# Nanobody variants against a glutaredoxin domain-containing protein

The target is a glutaredoxin domain-containing protein from Verrucomicrobiota.

Target sequence: MNKPILYIKQGCPWCVEALAYFEQKQLQLNVVDVRTDPSKMNDLLEVSGQSKTPTLKNGDFVVADFDLEEFEEALSQNPIEAKKLGF

Starting nanobody, numbered sequentially along the chain: EVQLVESGGGVVQPGGSLRLSCAASGFTISDIFLYWYRQAAGIERELIASILANGGTRYVDSVKGRFTISRDNSENTMYLQMNSLRAEDTGLYYCATAMSLRGLREVVWGQGTLVTVSS

Predicted starting complex, target first:
Amino acid sequence: MNKPILYIKQGCPWCVEALAYFEQKQLQLNVVDVRTDPSKMNDLLEVSGQSKTPTLKNGDFVVADFDLEEFEEALSQNPIEAKKLGF
Amino acid sequence: EVQLVESGGGVVQPGGSLRLSCAASGFTISDIFLYWYRQAAGIERELIASILANGGTRYVDSVKGRFTISRDNSENTMYLQMNSLRAEDTGLYYCATAMSLRGLREVVWGQGTLVTVSS
Repeated sequence: MNKPILYIKQGCPWCVEALAYFEQKQLQLNVVDVRTDPSKMNDLLEVSGQSKTPTLKNGDFVVADFDLEEFEEALSQNPIEAKKLGF
Repeated sequence: EVQLVESGGGVVQPGGSLRLSCAASGFTISDIFLYWYRQAAGIERELIASILANGGTRYVDSVKGRFTISRDNSENTMYLQMNSLRAEDTGLYYCATAMSLRGLREVVWGQGTLVTVSS
């Protein structure tokens, strides 16, 4: 069972919002900064088909390039995935 | 009309202190995320401090313990208290906030205020 991965870029304000949100929810994450590691950018591209952040991956569930409103909508449409994350 | 205006920059010796202000107009700062960035010559803007909607604060390691971000809702103004300044803190300091309209995301920037730390 792997922790969810949150792909971020240092300096991205929506990444700051996402990190704060997940901290408040007490979600344990593997946080990956793709700005400084080209191999991690390749992982993000393979997982999501795009290079923008924040992007969350939990198993096969991917929410790409989200703000918090978009993330919560994705959870509402995927209640099993929401429960897996502890929501 | 949404606007952010920084002030308080200046020339200071290493070890000195400055307090930057970021006055907001056209919107209320009390329930939003606010940010300080800095930009040294030849480098991309670097996010250095954040204040969250709930008042929590975040800092990059290079300023943690030396800089304090705060907000005064009655003055609609954010601050950055900078202590123990170092030469590498020299740069333009910008305040910013991110806004979203469904699917449209923008960053509102101030004009920047210059901080020079020199011996």

The structures and binding effects described here all come from computation, so they are plausible estimates and not measurements.

1. F33Y, in CDR1, sharply lowers predicted affinity relative to the starting nanobody, which is the reference until a variant improves on it. F33 lies against V16, E17 and A20 on a target helix, whereas the tyrosine variant cannot be placed on the target with confidence. Tyrosine adds only a hydroxyl, which may find neither room nor a hydrogen-bond partner beside the nonpolar valine and alanine.

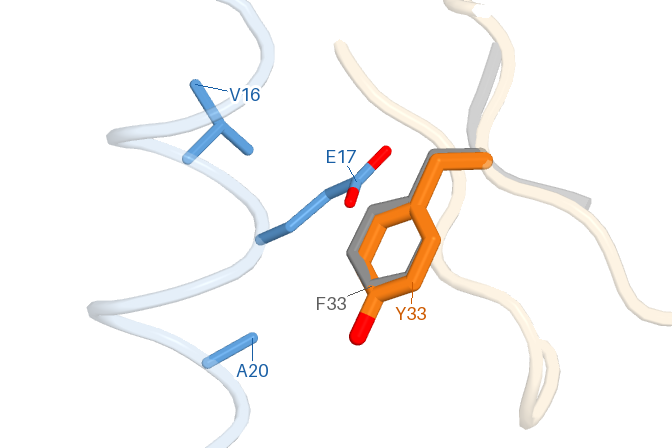
F33Y beside target V16, E17 and A20, with the old side chain in gray, the new one in orange and target residues in blue. Dashes in these pictures mark polar contacts in a single prediction; some don't hold up in repeat predictions, and the text doesn't count them.

2. S100I, in CDR3, has a strongly negative predicted effect. The serine makes no lasting contact with the target, yet the isoleucine variant has no reliable binding mode. No lost contact explains the result. One possibility is that a branched hydrocarbon is poorly suited to a position near the target's acidic D67.

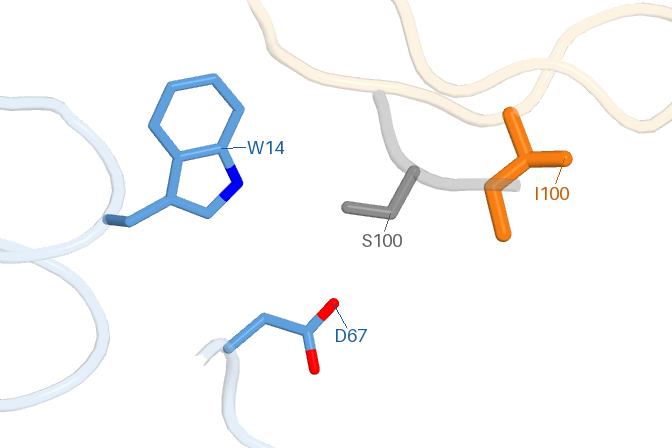
S100I superimposed on the reference pose, with target W14 and D67.

3. With Y35I, in CDR1, computed binding goes down. Y35 donates a hydrogen bond to the backbone of target P13 and rests its ring against P13 and V16. Isoleucine is shorter and has no hydroxyl, so it cannot make that bond and probably covers less of the helix. Its actual contacts are unknown because the variant's position on the target is uncertain.

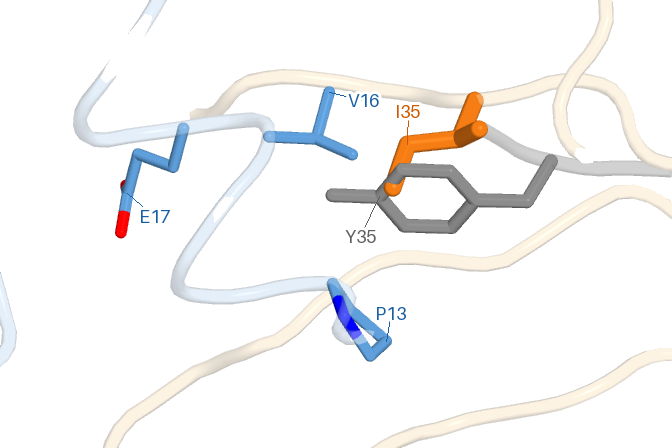
Y35I with target P13, V16 and E17.

4. Predicted binding is greatly reduced by V107W, in CDR3. The reference valine sits against the indole ring of target W14, and no dependable complex emerges with tryptophan in its place. Aromatic rings can pair favorably, but only where there is space for both. A site that accommodates valine may simply be too tight for a second indole.

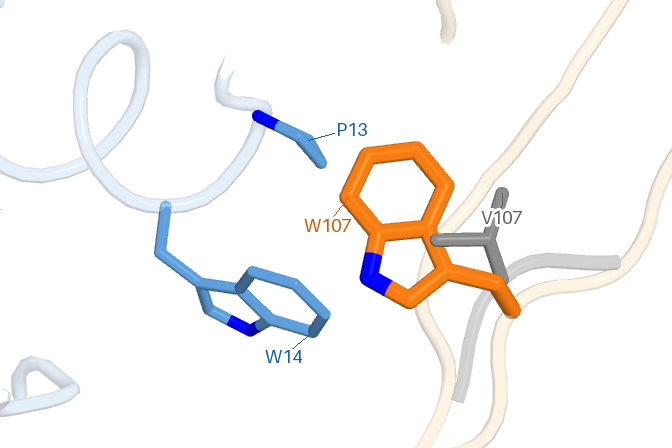
V107W laid onto the reference pose, near target P13 and W14.

5. Y35F, in CDR1, decreases predicted affinity. Phenylalanine retains the ring that meets target P13 and V16 in the reference, but lacks the hydroxyl that bonds to the P13 backbone, and the variant's placement is unresolved. Since the hydroxyl is the only chemical difference, this round suggests that the hydrogen bond matters in its own right, perhaps by fixing the ring's orientation.

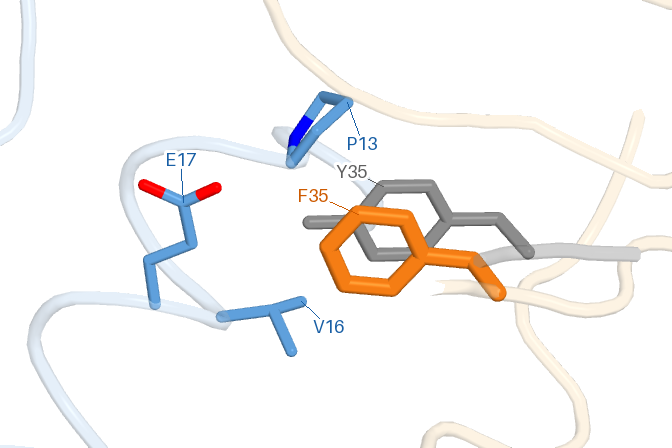
Y35F next to target P13, V16 and E17.

6. For V107F, in CDR3, computed binding falls steeply. The valine's contact with target W14 gives way to a complex too uncertain to interpret. Phenylalanine is smaller than tryptophan but still rigid, flat and much longer than valine. The two aromatic edits together imply that hydrophobic character is insufficient here without the appropriate shape.

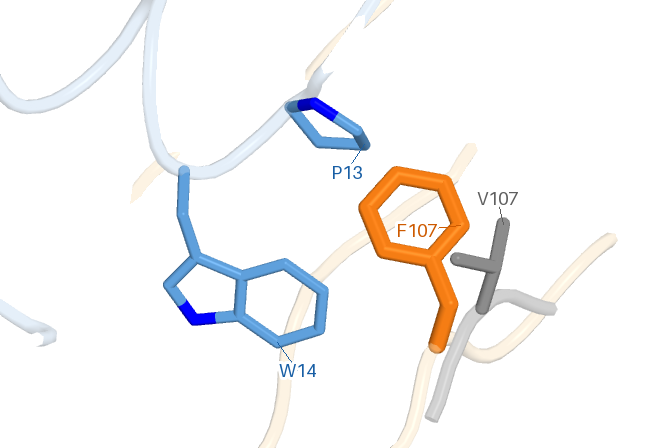
V107F alongside target P13 and W14.

7. Y35I in CDR1 and V107N in CDR3 together reduce predicted binding. They replace the tyrosine that engages target P13 and V16 and the valine that meets target W14, and the variant has no well-defined pose. A polar amide seems an unlikely substitute for valine against an indole, but Y35I is unfavorable by itself, so the loss cannot be assigned to V107N.

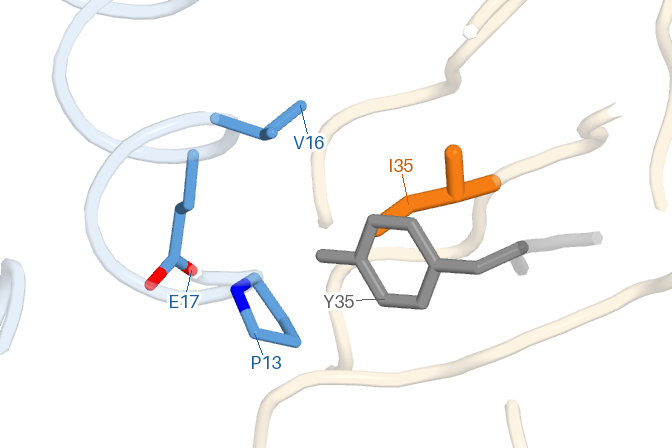
The Y35I edit of this pair, with target P13, V16 and E17.

8. The predicted effect of R105S, in CDR3, is strongly negative. R105 serves two purposes in the reference: it lies along target W14, and its charged tip forms a salt bridge with target D65. Serine has neither the length nor the charge to do the same, which may be why no trustworthy arrangement of the two proteins is found.

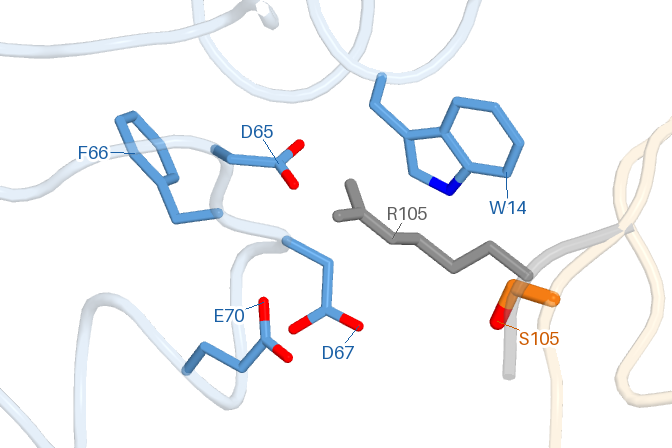
R105S superimposed on the reference pose, with target W14, D65, F66, D67 and E70.

9. G103Y, in CDR3, brings a large decrease in predicted affinity. The glycine has no persistent target contact and the tyrosine variant cannot be positioned reliably, so contacts offer no explanation. Glycine permits backbone angles that other residues disfavor, and the loop may depend on that freedom or lack room for a ring.

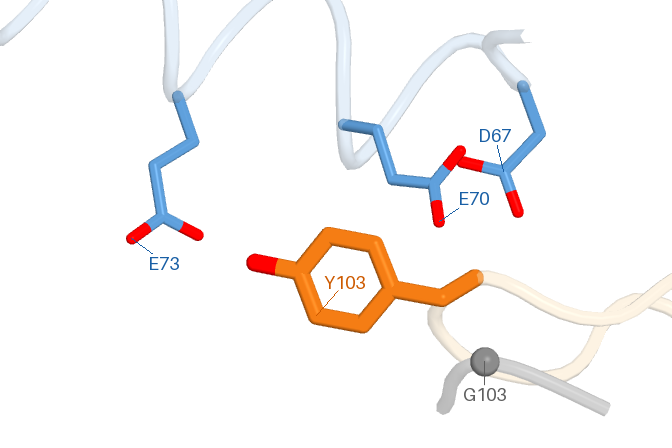
G103Y laid onto the reference pose, near target D67, E70 and E73.

10. When S50R in CDR2 is combined with R105G in CDR3, computed binding drops sharply. S50 only grazes target V16, while R105 contacts target W14 and pairs with D65. The variant yields no credible pose. Glycine removes the side chain responsible for the latter interactions, and arginine at position 50 puts bulk and charge near a nonpolar residue. Either could contribute, and this round does not separate them.

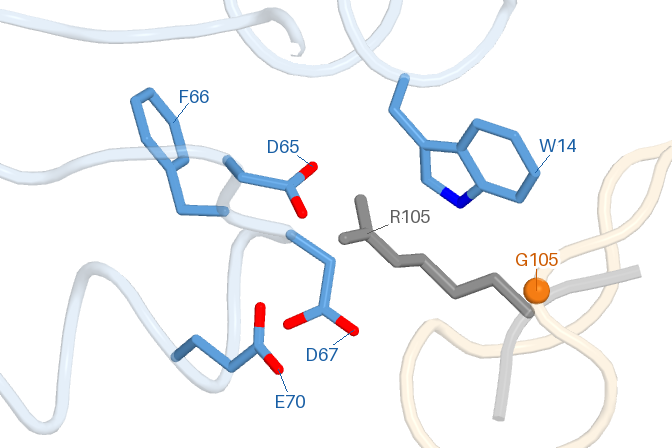
The R105G edit of this pair on the reference pose, with target W14, D65, F66, D67 and E70.

11. R105A, in CDR3, leaves predicted binding much reduced. Where the arginine reaches target W14 and D65, alanine offers only a methyl group, and the bound arrangement is again uncertain. A small nonpolar residue thus fares much like the small polar serine, pointing to lost reach and charge as the likely common cause.

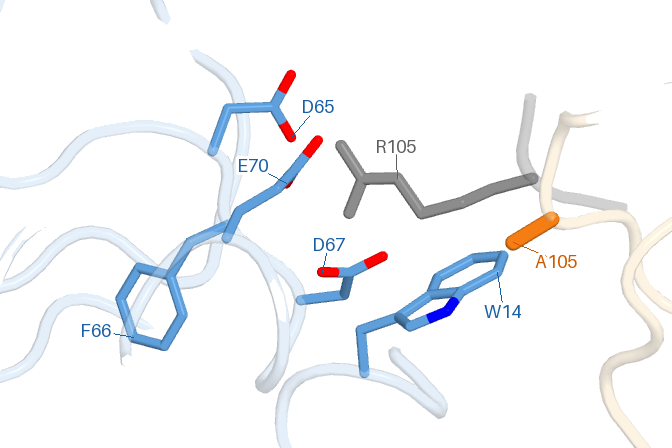
R105A overlaid on the reference pose, among target W14, D65, F66, D67 and E70.

12. With V107I, in CDR3, predicted affinity increases. Isoleucine keeps the valine's contact with target W14 and extends it to P13. Elsewhere in the loop, binder R105 gains a hydrogen bond to the backbone of target F66. One extra carbon appears to fill available space while preserving the branched aliphatic shape that phenylalanine and tryptophan lack. The V107I variant becomes the reference.

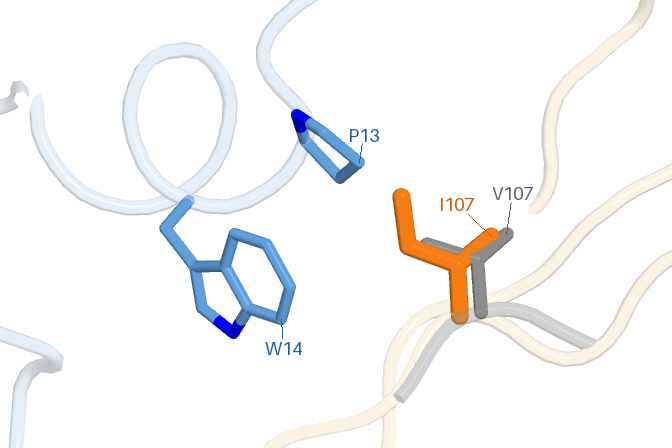
V107I with target P13 and W14.

13. R105Y, in CDR3, sends computed binding far down. In the new reference, R105 lies against target W14, D65 and D67, hydrogen-bonds to the backbones of D65 and F66, and forms a salt bridge with D65. The tyrosine variant has no convincing placement. Although tyrosine is large and can donate a hydrogen bond, it is neutral and stiff, and this acidic loop seems to favor a flexible cation.

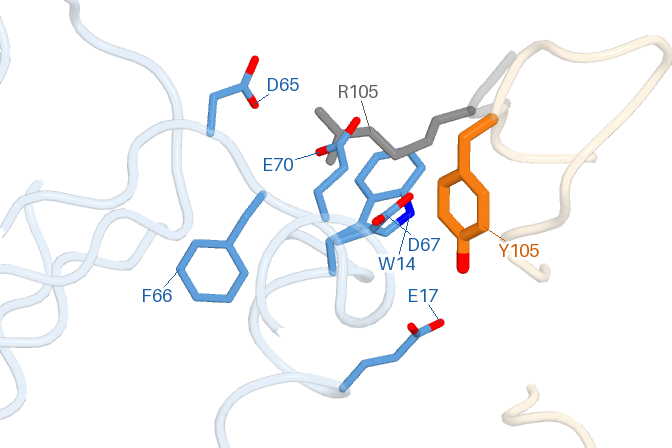
R105Y superimposed on the reference pose, with target W14, E17, D65, F66, D67 and E70.

14. S100R, in CDR3, has a positive predicted effect. The serine has no stable partner on the target, whereas arginine forms salt bridges with target D67, E69 and E70, where a loop runs into a helix. A long, positively charged side chain complements this cluster of carboxylates, which plausibly explains the contrast with isoleucine in round 2. The reference now carries S100R and V107I.

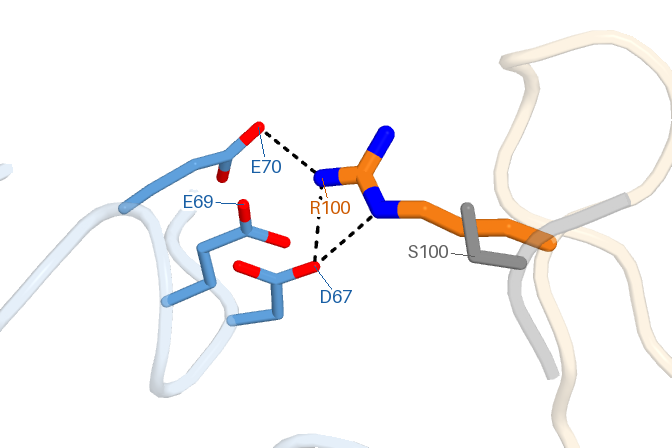
S100R beside target D67, E69 and E70.

15. Predicted affinity decreases greatly with Y35V, in CDR1. The reference tyrosine still bonds to the backbone of target P13 and covers P13 and V16, while the valine variant gives no clear binding geometry. Valine has neither ring nor hydroxyl and is probably too short to span the gap. The gains in CDR3 evidently do not make this tyrosine dispensable.

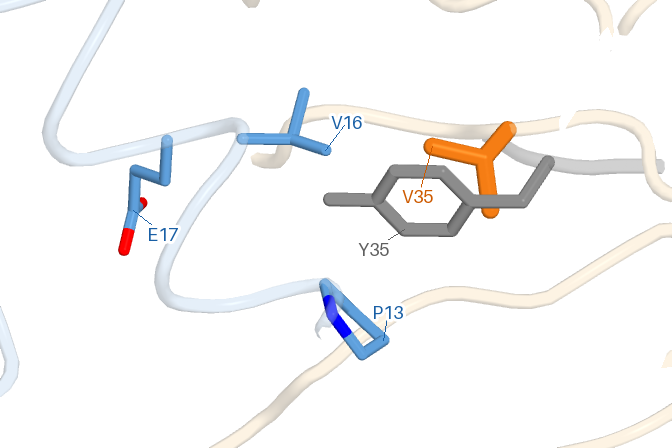
Y35V near target P13, V16 and E17.

16. S50I, in CDR2, reduces predicted binding. The serine's glancing approach to target V16 becomes a full packing contact with isoleucine, and binder Y35 gains a hydrogen bond to target E17. These changes look favorable and do not account for the outcome. The larger side chain might crowd its neighbors, a cost that added contacts need not repay. The reference keeps S50.

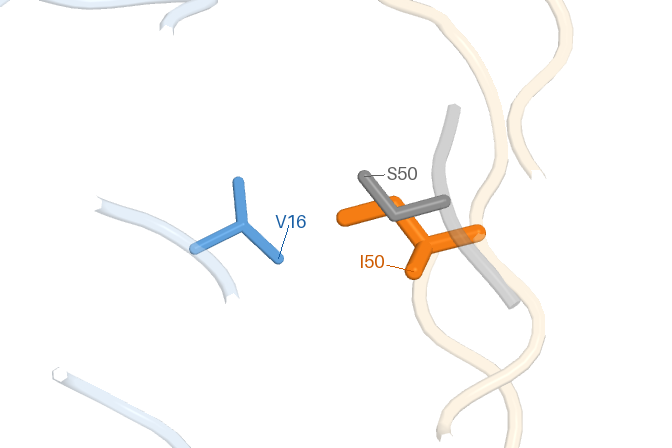
S50I with target V16.

17. For R105F, in CDR3, the predicted effect is strongly negative. The arginine rests on target W14 and D67, bonds to the D65 and F66 backbones, and pairs with the D65 carboxylate. Phenylalanine could in principle meet the indole but can supply none of the polar interactions, and its complex is poorly defined. As with tyrosine, aromatic bulk appears to be no replacement for charge.

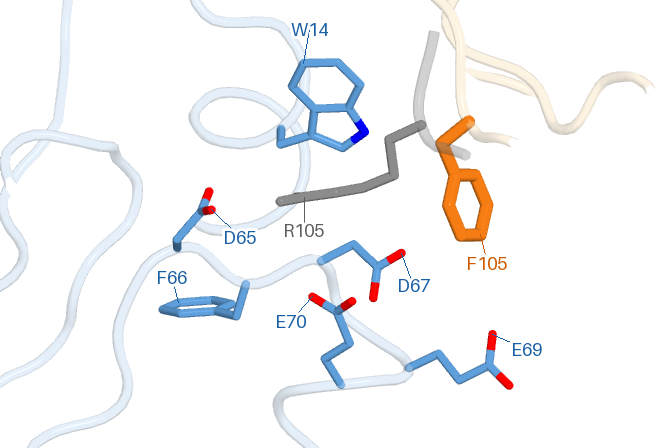
R105F laid onto the reference pose, with target W14, D65, F66, D67, E69 and E70.

18. R58I in CDR2 and R105K in CDR3 together improve predicted binding. Position 58 gives up a salt bridge with target E23 for a faint contact with target V16. K105 preserves the packing against target W14 and D67, along with the backbone hydrogen bond and salt bridge to D65. It loses the bond to target F66 but adds a salt bridge with E70. Lysine retains length and positive charge, which probably explains why it is accommodated, although neither edit is tested alone and the gain belongs to the pair. Both are carried forward.

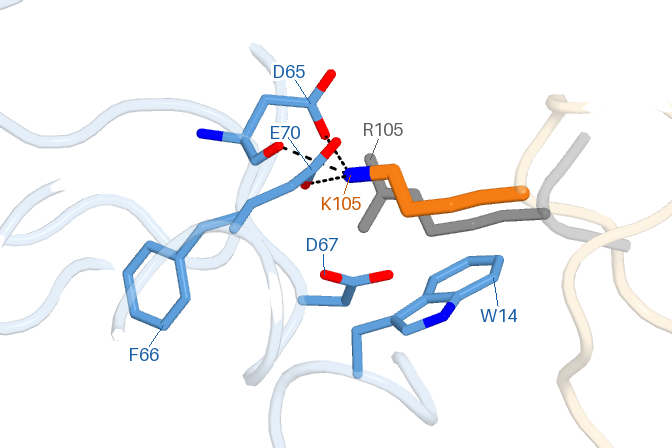
The R105K edit of this pair, with target W14, D65, F66, D67 and E70.

The best design overall carries R58I, S100R, R105K and V107I. Its predicted binding is greatly improved over that of the starting nanobody, and its interface is modelled with confidence.

Final sequence: EVQLVESGGGVVQPGGSLRLSCAASGFTISDIFLYWYRQAAGIERELIASILANGGTIYVDSVKGRFTISRDNSENTMYLQMNSLRAEDTGLYYCATAMRLRGLKEIVWGQGTLVTVSS

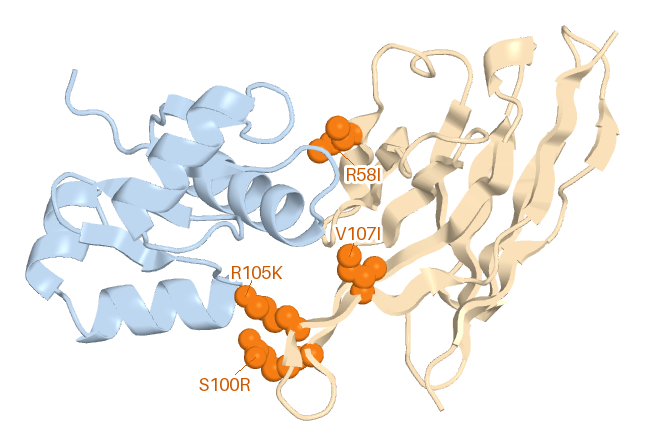
The whole final complex, with the target in pale blue, the binder in pale orange and the side chains that differ from the start as orange spheres.

The predictions favor a binder that fits closely against the target's helical surface from P13 to A20. On the binder, F33 covers target V16, E17 and A20, while Y35 combines ring packing with a hydrogen bond to the target P13 backbone. Binder A98 and I107 supply compact aliphatic surfaces against target P13 and W14, with isoleucine preferred to valine at 107. The framework residues Y37 and L47 meet the adjacent target G11, and Y37 also bonds to its backbone. Positions 37, 47 and 98 are never varied, so their roles rest on modelled contacts alone.

The target's acidic stretch from D65 to E70 favors long, positively charged side chains in CDR3. In the final design, binder R100 pairs with target D67 and E70, and binder K105 pairs with D65 and E70 while lying against W14. Either arginine or lysine can fill the role at 105, and every variant with a neutral residue there has far lower predicted affinity. The salt bridge from binder position 58 to target E23 appears dispensable, at least alongside R105K.

The predictions disfavor an added hydroxyl at binder position 33, replacement of the tyrosine at 35, aromatic rings at 103, 105 or 107, small residues at 105, and isoleucine at 50 or 100. Overall, they favor closely fitted, mostly nonpolar side chains against the helix, tyrosine hydroxyls that reach the target backbone, and flexible cations facing the acidic patch.